Scientist: The target is YdaF, a putative ribosomal N-acetyltransferase from Bacteroidota: MNSIENFQELETNRLRLRRLEEIDWPMILYLRSDKEVNKYVNRQSAETKEKALAFITKTNNDINNGQLYQWCISLKNSPAMIGNICLWNFSQDRKTAEMGYDLSPEFQGQGIMNEAVKAVLNFGFIQLELDLIEAFTSKRNESSKKLLLRNNFKWNGSRNDPDDPDNLIYEIYKENYRCKP

The starting design is a 71-residue minibinder: GLTEFIEAFRSVTRSYYFSKYRLFILEVTGDPNAKDEIAFLRELVERLKAIHDAFIKAIEESGEISVSEVF

Structure prediction before any mutation:
């Protein structure tokens, strides 16, 4: 069976978290290539339409094989992609995963990513039975750090990202997931 | 007042990023019938960027709020 954990679309009050589709290629290309969007990200910038389409195909294959959970974020009243959020980089025992996210600048500052993060944390801890979710973000990215702290992540100052010294590693354990602040 | 200023900043910011994205799409698709729209959007994006940057400078110089608190 190719979909062992049955990829699950998610919904929030305003959002639909859905599978990536080929029509999403322009927003994917934009989010991966725009210099302002990527100012805190150490990413290869040689992006093309063909690479965006290949990314969609590979991502959907990885989802079907249980290697990745990645959602396109859209508003319920519009099919257009506005960002994405994922759980990836699973540990061997599949009890730890990394959360990644981005959002088109037009839609920032509206609490949208906070809604998406809450939905994905629930899915990760409840459906996937994770023990720990990690998030890596630049120490210069104040809005991302605030988002993680609002969602009960804690910075682990004893860990370093060997691939990027500007990154901080934030952690949330399952036992702290439903704690009120 | 401050409320109207913040609303104007958010409005300009959304218009700037929307127009920037639309221009990006027209340029990467290479539609030969879009030359006039591309020329218009290039000028619009430049004007919106200047206004957006002026808002950011005013917010930073005020010291009362940060761009991250508004944006």
């Amino acid at each position: 069976m190719n979909s062992i954990e049955n990829f699950q679309e998610l919904e929030t009050n305003r959002l639909r978290l859905r599978r990536l589709e080929e029509i999403d290629w322009p927003m994917i290309l934009y989010l991966r290539s725009d210099k302002e969007v990527n100012k805190y990200v150490n990413r290869q910038s040689a992006e093309t339409k063909e690479k965006a389409l290949a990314f969609i195909t590979k991502t959907n294959n990885d989802i079907n094989n249980g290697q990745l959970y990645q959602w396109c974020i859209s508003l319920k009243n519009s099919p257009a992609m506005i960002g994405n959020i994922c759980l990836w980089n699973f540990s061997q025992d599949r009890k730890t995963a990394e959360m990644g996210y981005d959002l088109s600048p037009e839609f920032q500052g509206q609490g949208i990513m906070n809604e998406a993060v809450k939905a994905v944390l629930n899915f990760g801890f409840i459906q996937l039975e994770l023990d720990l979710i990690e998030a890596f973000t630049s120490k210069r990215n104040e809005s991302s750090k605030k988002l993680l702290l609002r969602n009960n992540f804690k910075w682990n100052g004893s860990r370093n990202d060997p691939d990027d010294p500007d990154n901080l590693i934030y952690e949330i354990y399952k036992e702290n997931y439903r704690c009120k602040p | 007042g401050l409320t109207e200023f913040i609303e104007a900043f958010r409005s300009v910011t959304r218009s700037y990023y929307f127009s920037k994205y639309r221009l990006f799409i027209l340029e990467v698709t290479g539609d030969p019938n879009a030359k006039d729209e591309i020329a218009f959007l290039r000028e619009l994006v430049e004007r919106l960027k200047a206004i957006h940057d002026a808002f950011i400078k005013a917010i930073e110089e005020s010291g009362e709020i940060s761009v991250s608190e508004v944006f």

How does it sit?

Colleague: All structures and outcomes here are computed predictions, untested by experiment. The binder lies along the target mainly through its first helix. Its Tyr21, Phe24, Ile25, Val28 and Thr29 cover a hydrophobic helical patch made of target Trp25, Pro26, Met27, Leu29 and Tyr30. Binder Tyr17, Phe18 and Lys20 meet target loops bearing Asp34, Glu36, Pro105 and Glu106, while Phe71, on the binder's tail, rests against target Gln108.

Scientist: What happens with the binder swaps Tyr16→Arg and Val28→Phe?

Colleague: Tyr16 grazes target Glu36, and Val28 nestles against target Trp25 and Leu29. The variant is predicted to bind far more weakly than the start. It has no reliable placement. Phenylalanine may crowd the valine's site, but either swap could be responsible.

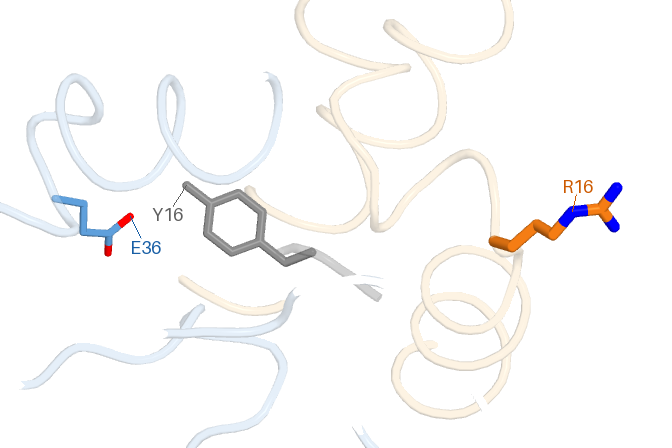
Tyr16→Arg overlaid on the earlier pose near target Glu36, with the old side chain gray, the new one orange and the target blue. Each close-up shows one of several predicted models, with close polar atoms joined by dashes; the text goes by what most predictions agree on, which may be fewer bonds.

Scientist: And Lys20→Asn with Phe24→Asp?

Colleague: Lys20 forms salt bridges with target Asp34 and Glu36, and Phe24 lies against target Leu29 and Tyr30. This is a much poorer predicted binder. Its position is uncertain, plausibly because one swap removes a complementary charge while the other brings a carboxylate to a hydrophobic surface.

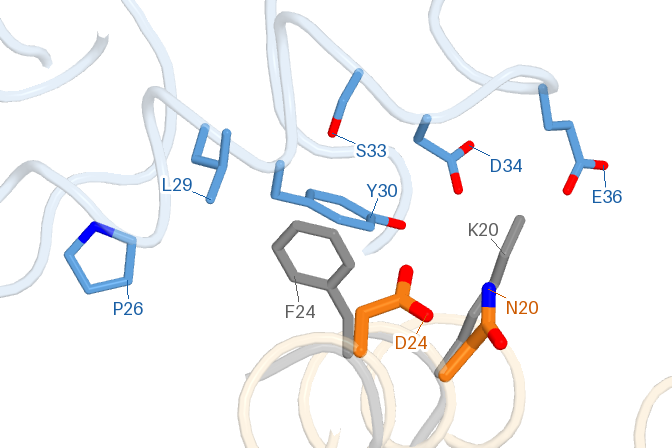
Lys20→Asn and Phe24→Asp overlaid on the earlier pose, with target Leu29, Tyr30, Asp34 and Glu36.

Scientist: What about Asp53→Glu alone?

Colleague: Asp53, on the binder's second helix, has no lasting contact with the target. The swap is predicted to bind better, so this becomes the incumbent, the best design so far and the base for further swaps. Glu53 makes no steady contact either, leaving the gain unexplained.

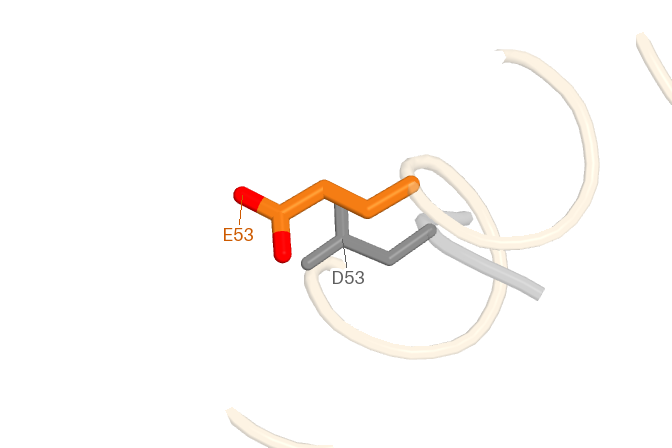
Asp53→Glu, with no target residue near enough to draw.

Scientist: How do Val45→Ile and Ser68→Glu fare?

Colleague: Val45, on the second helix, doesn't engage the target, while the incumbent's tail residue Ser68 hydrogen-bonds to target Lys146. The pair is predicted to bind much worse. Ile45 stays uninvolved, and Glu68 only brushes target Glu142, Ser143 and Lys146. The binder shifts, gaining some packing but losing contacts that include Lys20's salt bridge to target Asp34. Glutamate may be too long here, or repelled by target Glu142, though Ile45 could contribute.

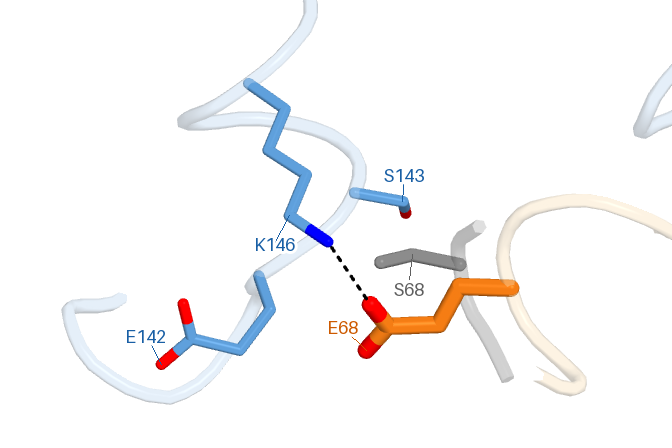
Ser68→Glu beside target Glu142, Ser143 and Lys146.

Scientist: What does a round with Tyr21→Trp and Ser66→Arg give?

Colleague: Tyr21 hydrogen-bonds to the backbone of target Met27 and packs against that residue and Tyr30. Ser66, in the tail, lightly touches target Lys146. The result is a far poorer predicted binder, with no dependable pose. Tryptophan is bulkier and lacks the hydroxyl, so it may spoil that fit, but its effect can't be separated from the arginine's.

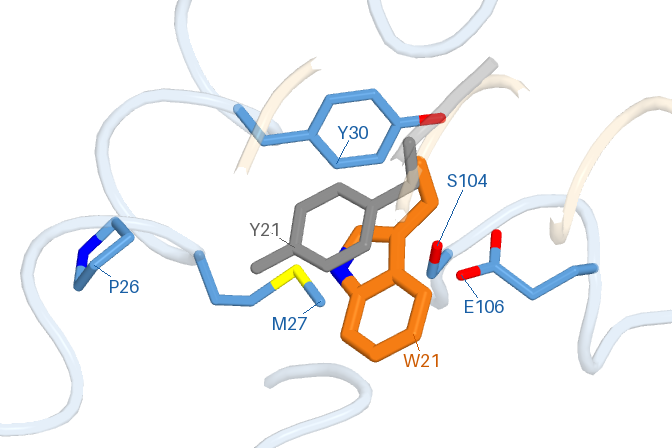
Tyr21→Trp with target Pro26, Met27 and Tyr30.

Scientist: And Tyr17→Glu with Phe18→Asn?

Colleague: Tyr17 hydrogen-bonds to target Glu36 and lies against it, Pro105 and Glu106. Phe18 also leans on target Glu106. This variant is predicted to bind much more weakly, and it can't be placed with confidence. Trading a ring for a negative charge between two target glutamates is the likelier cause.

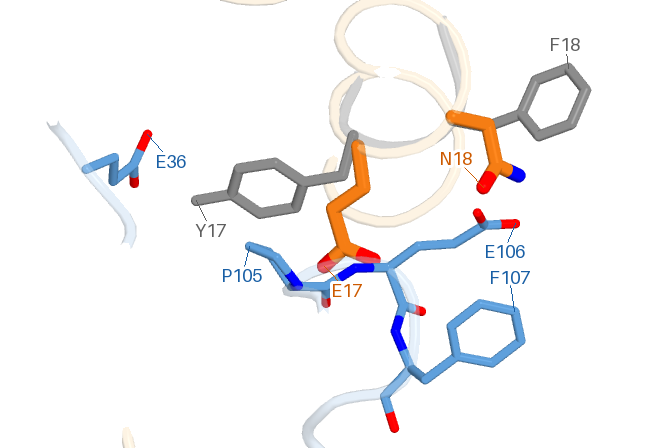
Tyr17→Glu and Phe18→Asn overlaid on the earlier pose, near target Glu36, Pro105 and Glu106.

Scientist: What comes of Thr13→His and Glu64→Val?

Colleague: Neither Thr13, on the first helix, nor Glu64, in a loop, holds a contact with the target. Together the swaps are predicted to bind more tightly, and both are kept. His13 hydrogen-bonds to target Gln108 and the backbone of Pro105, while Val64 makes no steady contact. Binder Phe71 gains target Gly109, and binder Arg14 loses its packing against target Gln110. Histidine's longer reach probably helps, though it isn't tested alone.

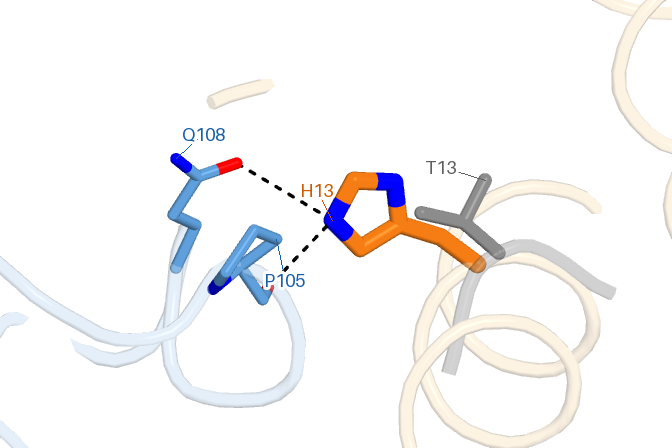
Thr13→His with target Pro105 and Gln108.

Scientist: How about Tyr17→Phe and Glu69→Asp?

Colleague: In this incumbent, Tyr17 packs against target Glu36, Pro105 and Glu106 without its earlier hydrogen bond, and the tail's Glu69 skims target Lys146. The variant is a better predicted binder and takes over. Phe17 keeps the same packing, and Asp69 forms a salt bridge with target Lys146. The hydroxyl seems dispensable, and the shorter acid may position its charge better.

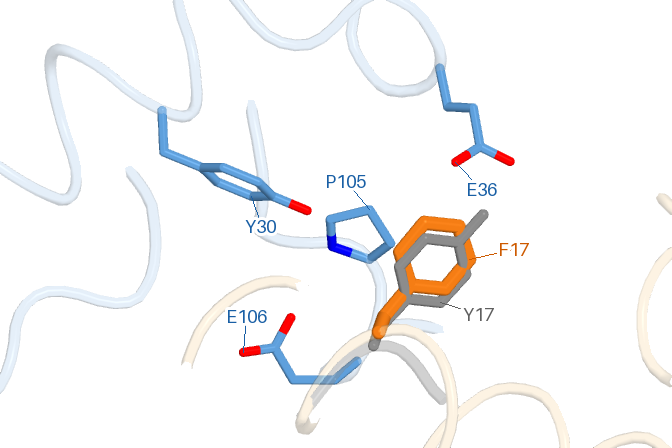
Tyr17→Phe among target Tyr30, Glu36, Pro105 and Glu106.

Scientist: What if Tyr16→Arg is paired with Phe18→Leu?

Colleague: Tyr16 now both packs against and hydrogen-bonds to target Glu36, whereas Phe18 only grazes target Glu106. This pair is predicted to bind far worse. No trustworthy pose emerges. Arginine might seem suited to a glutamate, but both variants carrying it fare badly, suggesting that charge can't replace the tyrosine's fit.

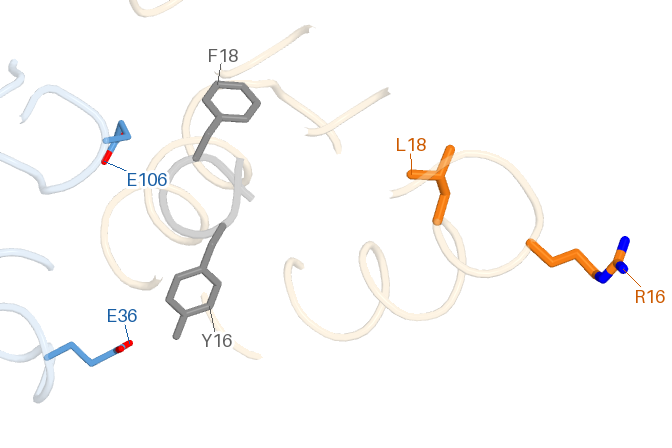
Tyr16→Arg and Phe18→Leu overlaid on the earlier pose, with target Glu36 and Glu106.

Scientist: And Phe17→Ile by itself?

Colleague: Phe17 sits against target Glu36, Pro105 and Glu106. With isoleucine, the design is predicted to bind much more weakly and has no settled placement. Here the loss belongs to one swap. Hydrophobicity alone seems insufficient, perhaps because a short, branched side chain can't cover the proline as a flat ring does.

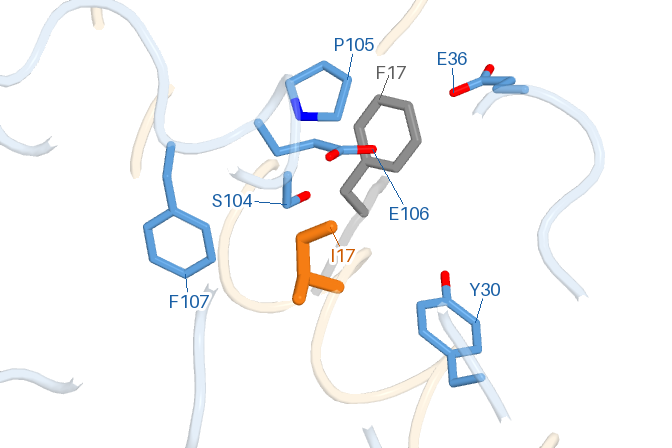
Phe17→Ile with target Tyr30, Glu36, Pro105 and Glu106.

Scientist: What about Arg14→Val with Phe24→Leu?

Colleague: Arg14, on the first helix, just brushes target Glu106 and Gln110, and Phe24 covers target Leu29 and Tyr30. That makes a much poorer predicted binder, whose contacts can't be read reliably. Leucine may cover too little of the patch, and losing a positive charge near target Glu106 may also cost something.

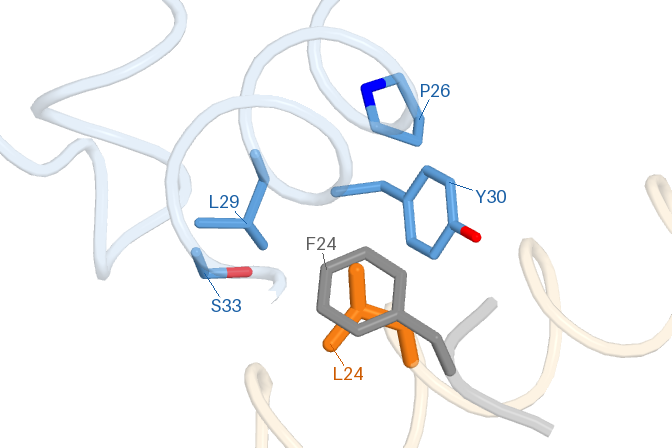
Phe24→Leu facing target Pro26, Leu29, Tyr30 and Ser33.

Scientist: And Arg14→Asn with Tyr16→Lys?

Colleague: Arg14 has those same light contacts, and Tyr16 has its hydrogen bond and packing with target Glu36. The variant is predicted to bind far worse, with its pose unresolved. Lysine, like arginine, may be a poor substitute for the ring at 16, although Arg14 is lost too.

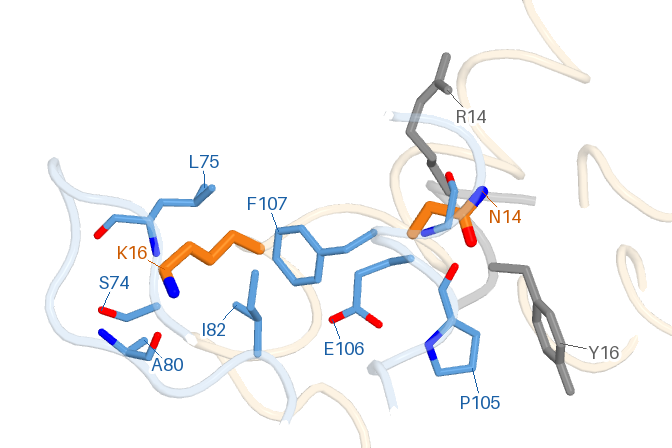
Arg14→Asn and Tyr16→Lys overlaid on the earlier pose, with target residues including Pro105, Glu106 and Gln108.

Scientist: How does the round with Phe17→Leu and Phe24→Tyr go?

Colleague: Phe17 rests on target Glu36, Pro105 and Glu106, and Phe24 on target Leu29 and Tyr30. This design is predicted to bind far more weakly. No clear pose results. Leucine echoes isoleucine in removing the ring at 17, and the added hydroxyl at 24 may be awkward to bury.

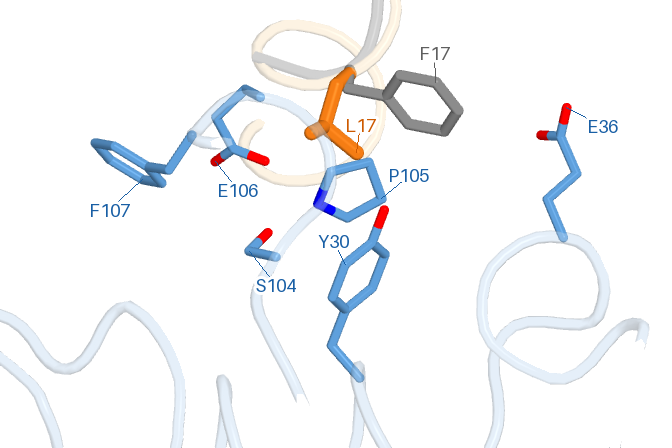
Phe17→Leu overlaid on the earlier pose, among target Tyr30, Glu36, Pro105 and Glu106.

Scientist: What do Phe24→Met and Phe71→Trp do?

Colleague: Phe24 has its usual target partners, Leu29 and Tyr30, and Phe71 lies on target Gln108 and Gly109. The outcome is a much poorer predicted binder. Met24 keeps both partners, while Trp71 keeps only Gln108. Some packing appears elsewhere, but binder Tyr21 loses its hydrogen bond to target Met27. Flexible methionine or bulky tryptophan may fit less snugly, though the contacts hardly explain so large a drop.

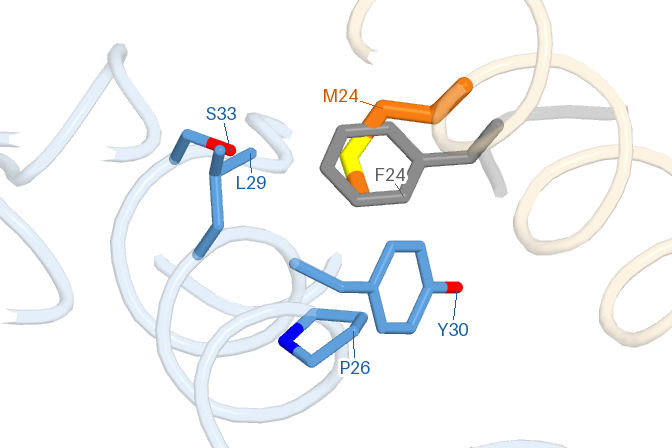
Phe24→Met beside target Pro26, Leu29, Tyr30 and Ser33.

Scientist: And Lys20→Thr with Phe24→Tyr?

Colleague: Lys20 bridges target Asp34 and Glu36, next to Phe24's seat on target Leu29 and Tyr30. The pair is predicted to bind much worse. The binder adopts a different pose, where Thr20 has no stable partner and Tyr24 packs against target Ile23 and Pro26, hydrogen-bonding to the Ile23 backbone. Losing the salt bridges may let the helix move, and the new contacts apparently don't compensate.

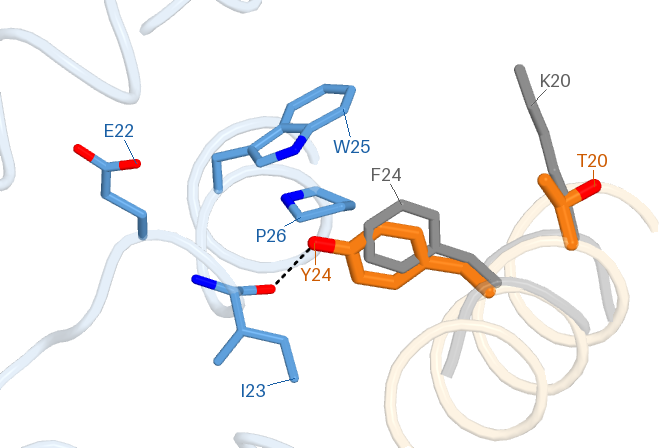
Lys20→Thr and Phe24→Tyr, with the earlier binder overlaid on the variant's pose near target Glu22, Ile23, Trp25 and Pro26.

Scientist: What about Phe18→Gly and Phe71→Leu?

Colleague: Phe18 makes only glancing contact with target Glu106, and Phe71 covers target Gln108 and Gly109. This variant is predicted to bind more tightly and becomes the incumbent. Gly18 still grazes Glu106, Leu71 keeps Gln108, and binder Ser66 gains a hydrogen bond to target Lys146. A smaller terminal residue may let the tail settle. Glycine usually destabilizes helices, so it may simply be tolerated here.

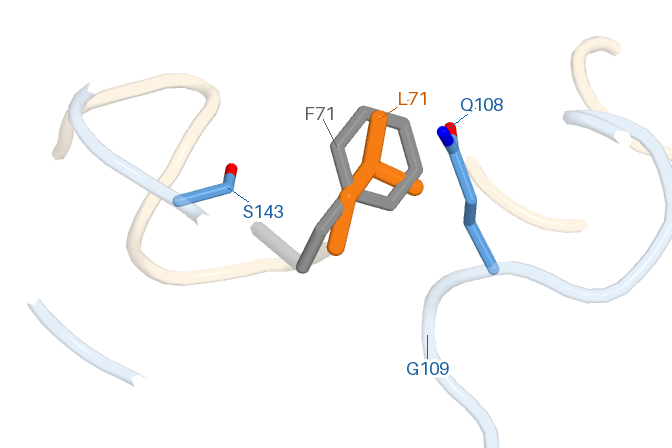
Phe71→Leu with target Gln108, Gly109 and Ser143.

Scientist: And Phe24→Trp with Asp69→His?

Colleague: Phe24 still sits on target Leu29 and Tyr30, and Asp69 pairs with target Lys146. The variant is predicted to bind worse. Trp24 adds target Pro26 to its partners, but His69 merely packs against Lys146. Target Glu36 also loses its contacts with binder Tyr16 and its salt bridge with binder Lys20. The larger ring may nudge the helix, and giving up the tail's charge pair probably hurts as well.

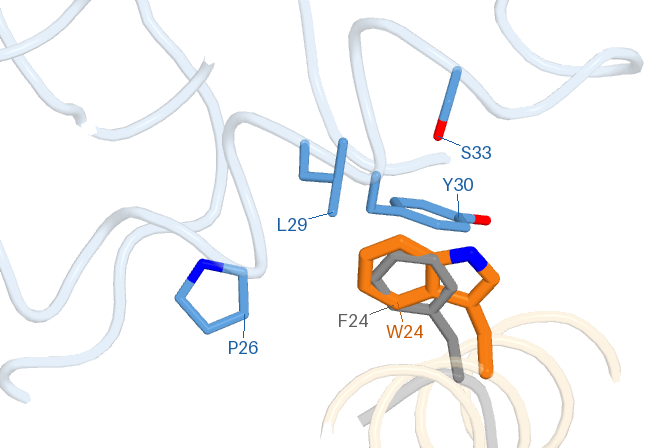
Phe24→Trp against target Pro26, Leu29, Tyr30 and Ser33.

Scientist: Which design ranks highest overall?

Colleague: The incumbent carrying Thr13→His, Tyr17→Phe, Phe18→Gly, Asp53→Glu, Glu64→Val, Glu69→Asp and Phe71→Leu, which is predicted to bind far better than the start: GLTEFIEAFRSVHRSYFGSKYRLFILEVTGDPNAKDEIAFLRELVERLKAIHEAFIKAIEESGVISVSDVL

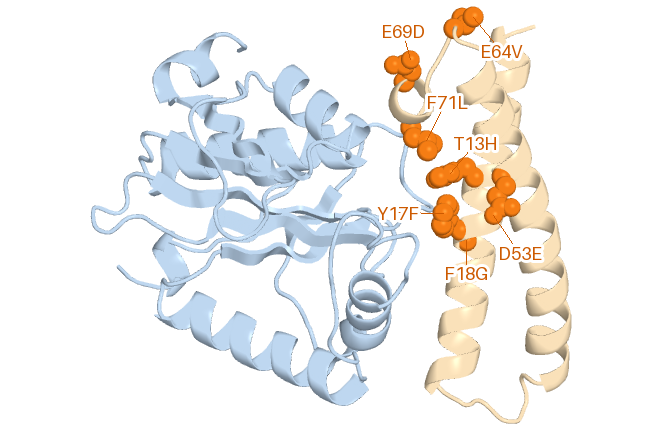
The final complex, with the target pale blue, the binder pale orange and side chains that differ from the start as orange spheres.

Scientist: So what does this target want from a binder?

Colleague: The predictions favor a helix that spans the target's acidic loops and hydrophobic patch. At the loops, they favor histidine at binder position 13 for hydrogen bonds to target Pro105 and Gln108, tyrosine at 16 against target Glu36, an aromatic ring at 17 against target Pro105, and lysine at 20 for target Asp34 and Glu36. On the patch, they favor tyrosine at 21 and phenylalanine at 24 over target Met27, Leu29 and Tyr30, with aliphatic side chains at 25 and 28 on target Pro26 and Trp25. In the tail, short polar Ser66, Ser68 and Asp69 gather around target Lys146, and Leu71 rests on target Gln108.

They disfavor positive charges at 16, nonaromatic residues at 17, losing the charge at 20, larger side chains at 21, 28 or 68, and every replacement tried at 24. Only isoleucine at 17 is shown to be unfavorable on its own, and the other cautions are inferred from paired swaps.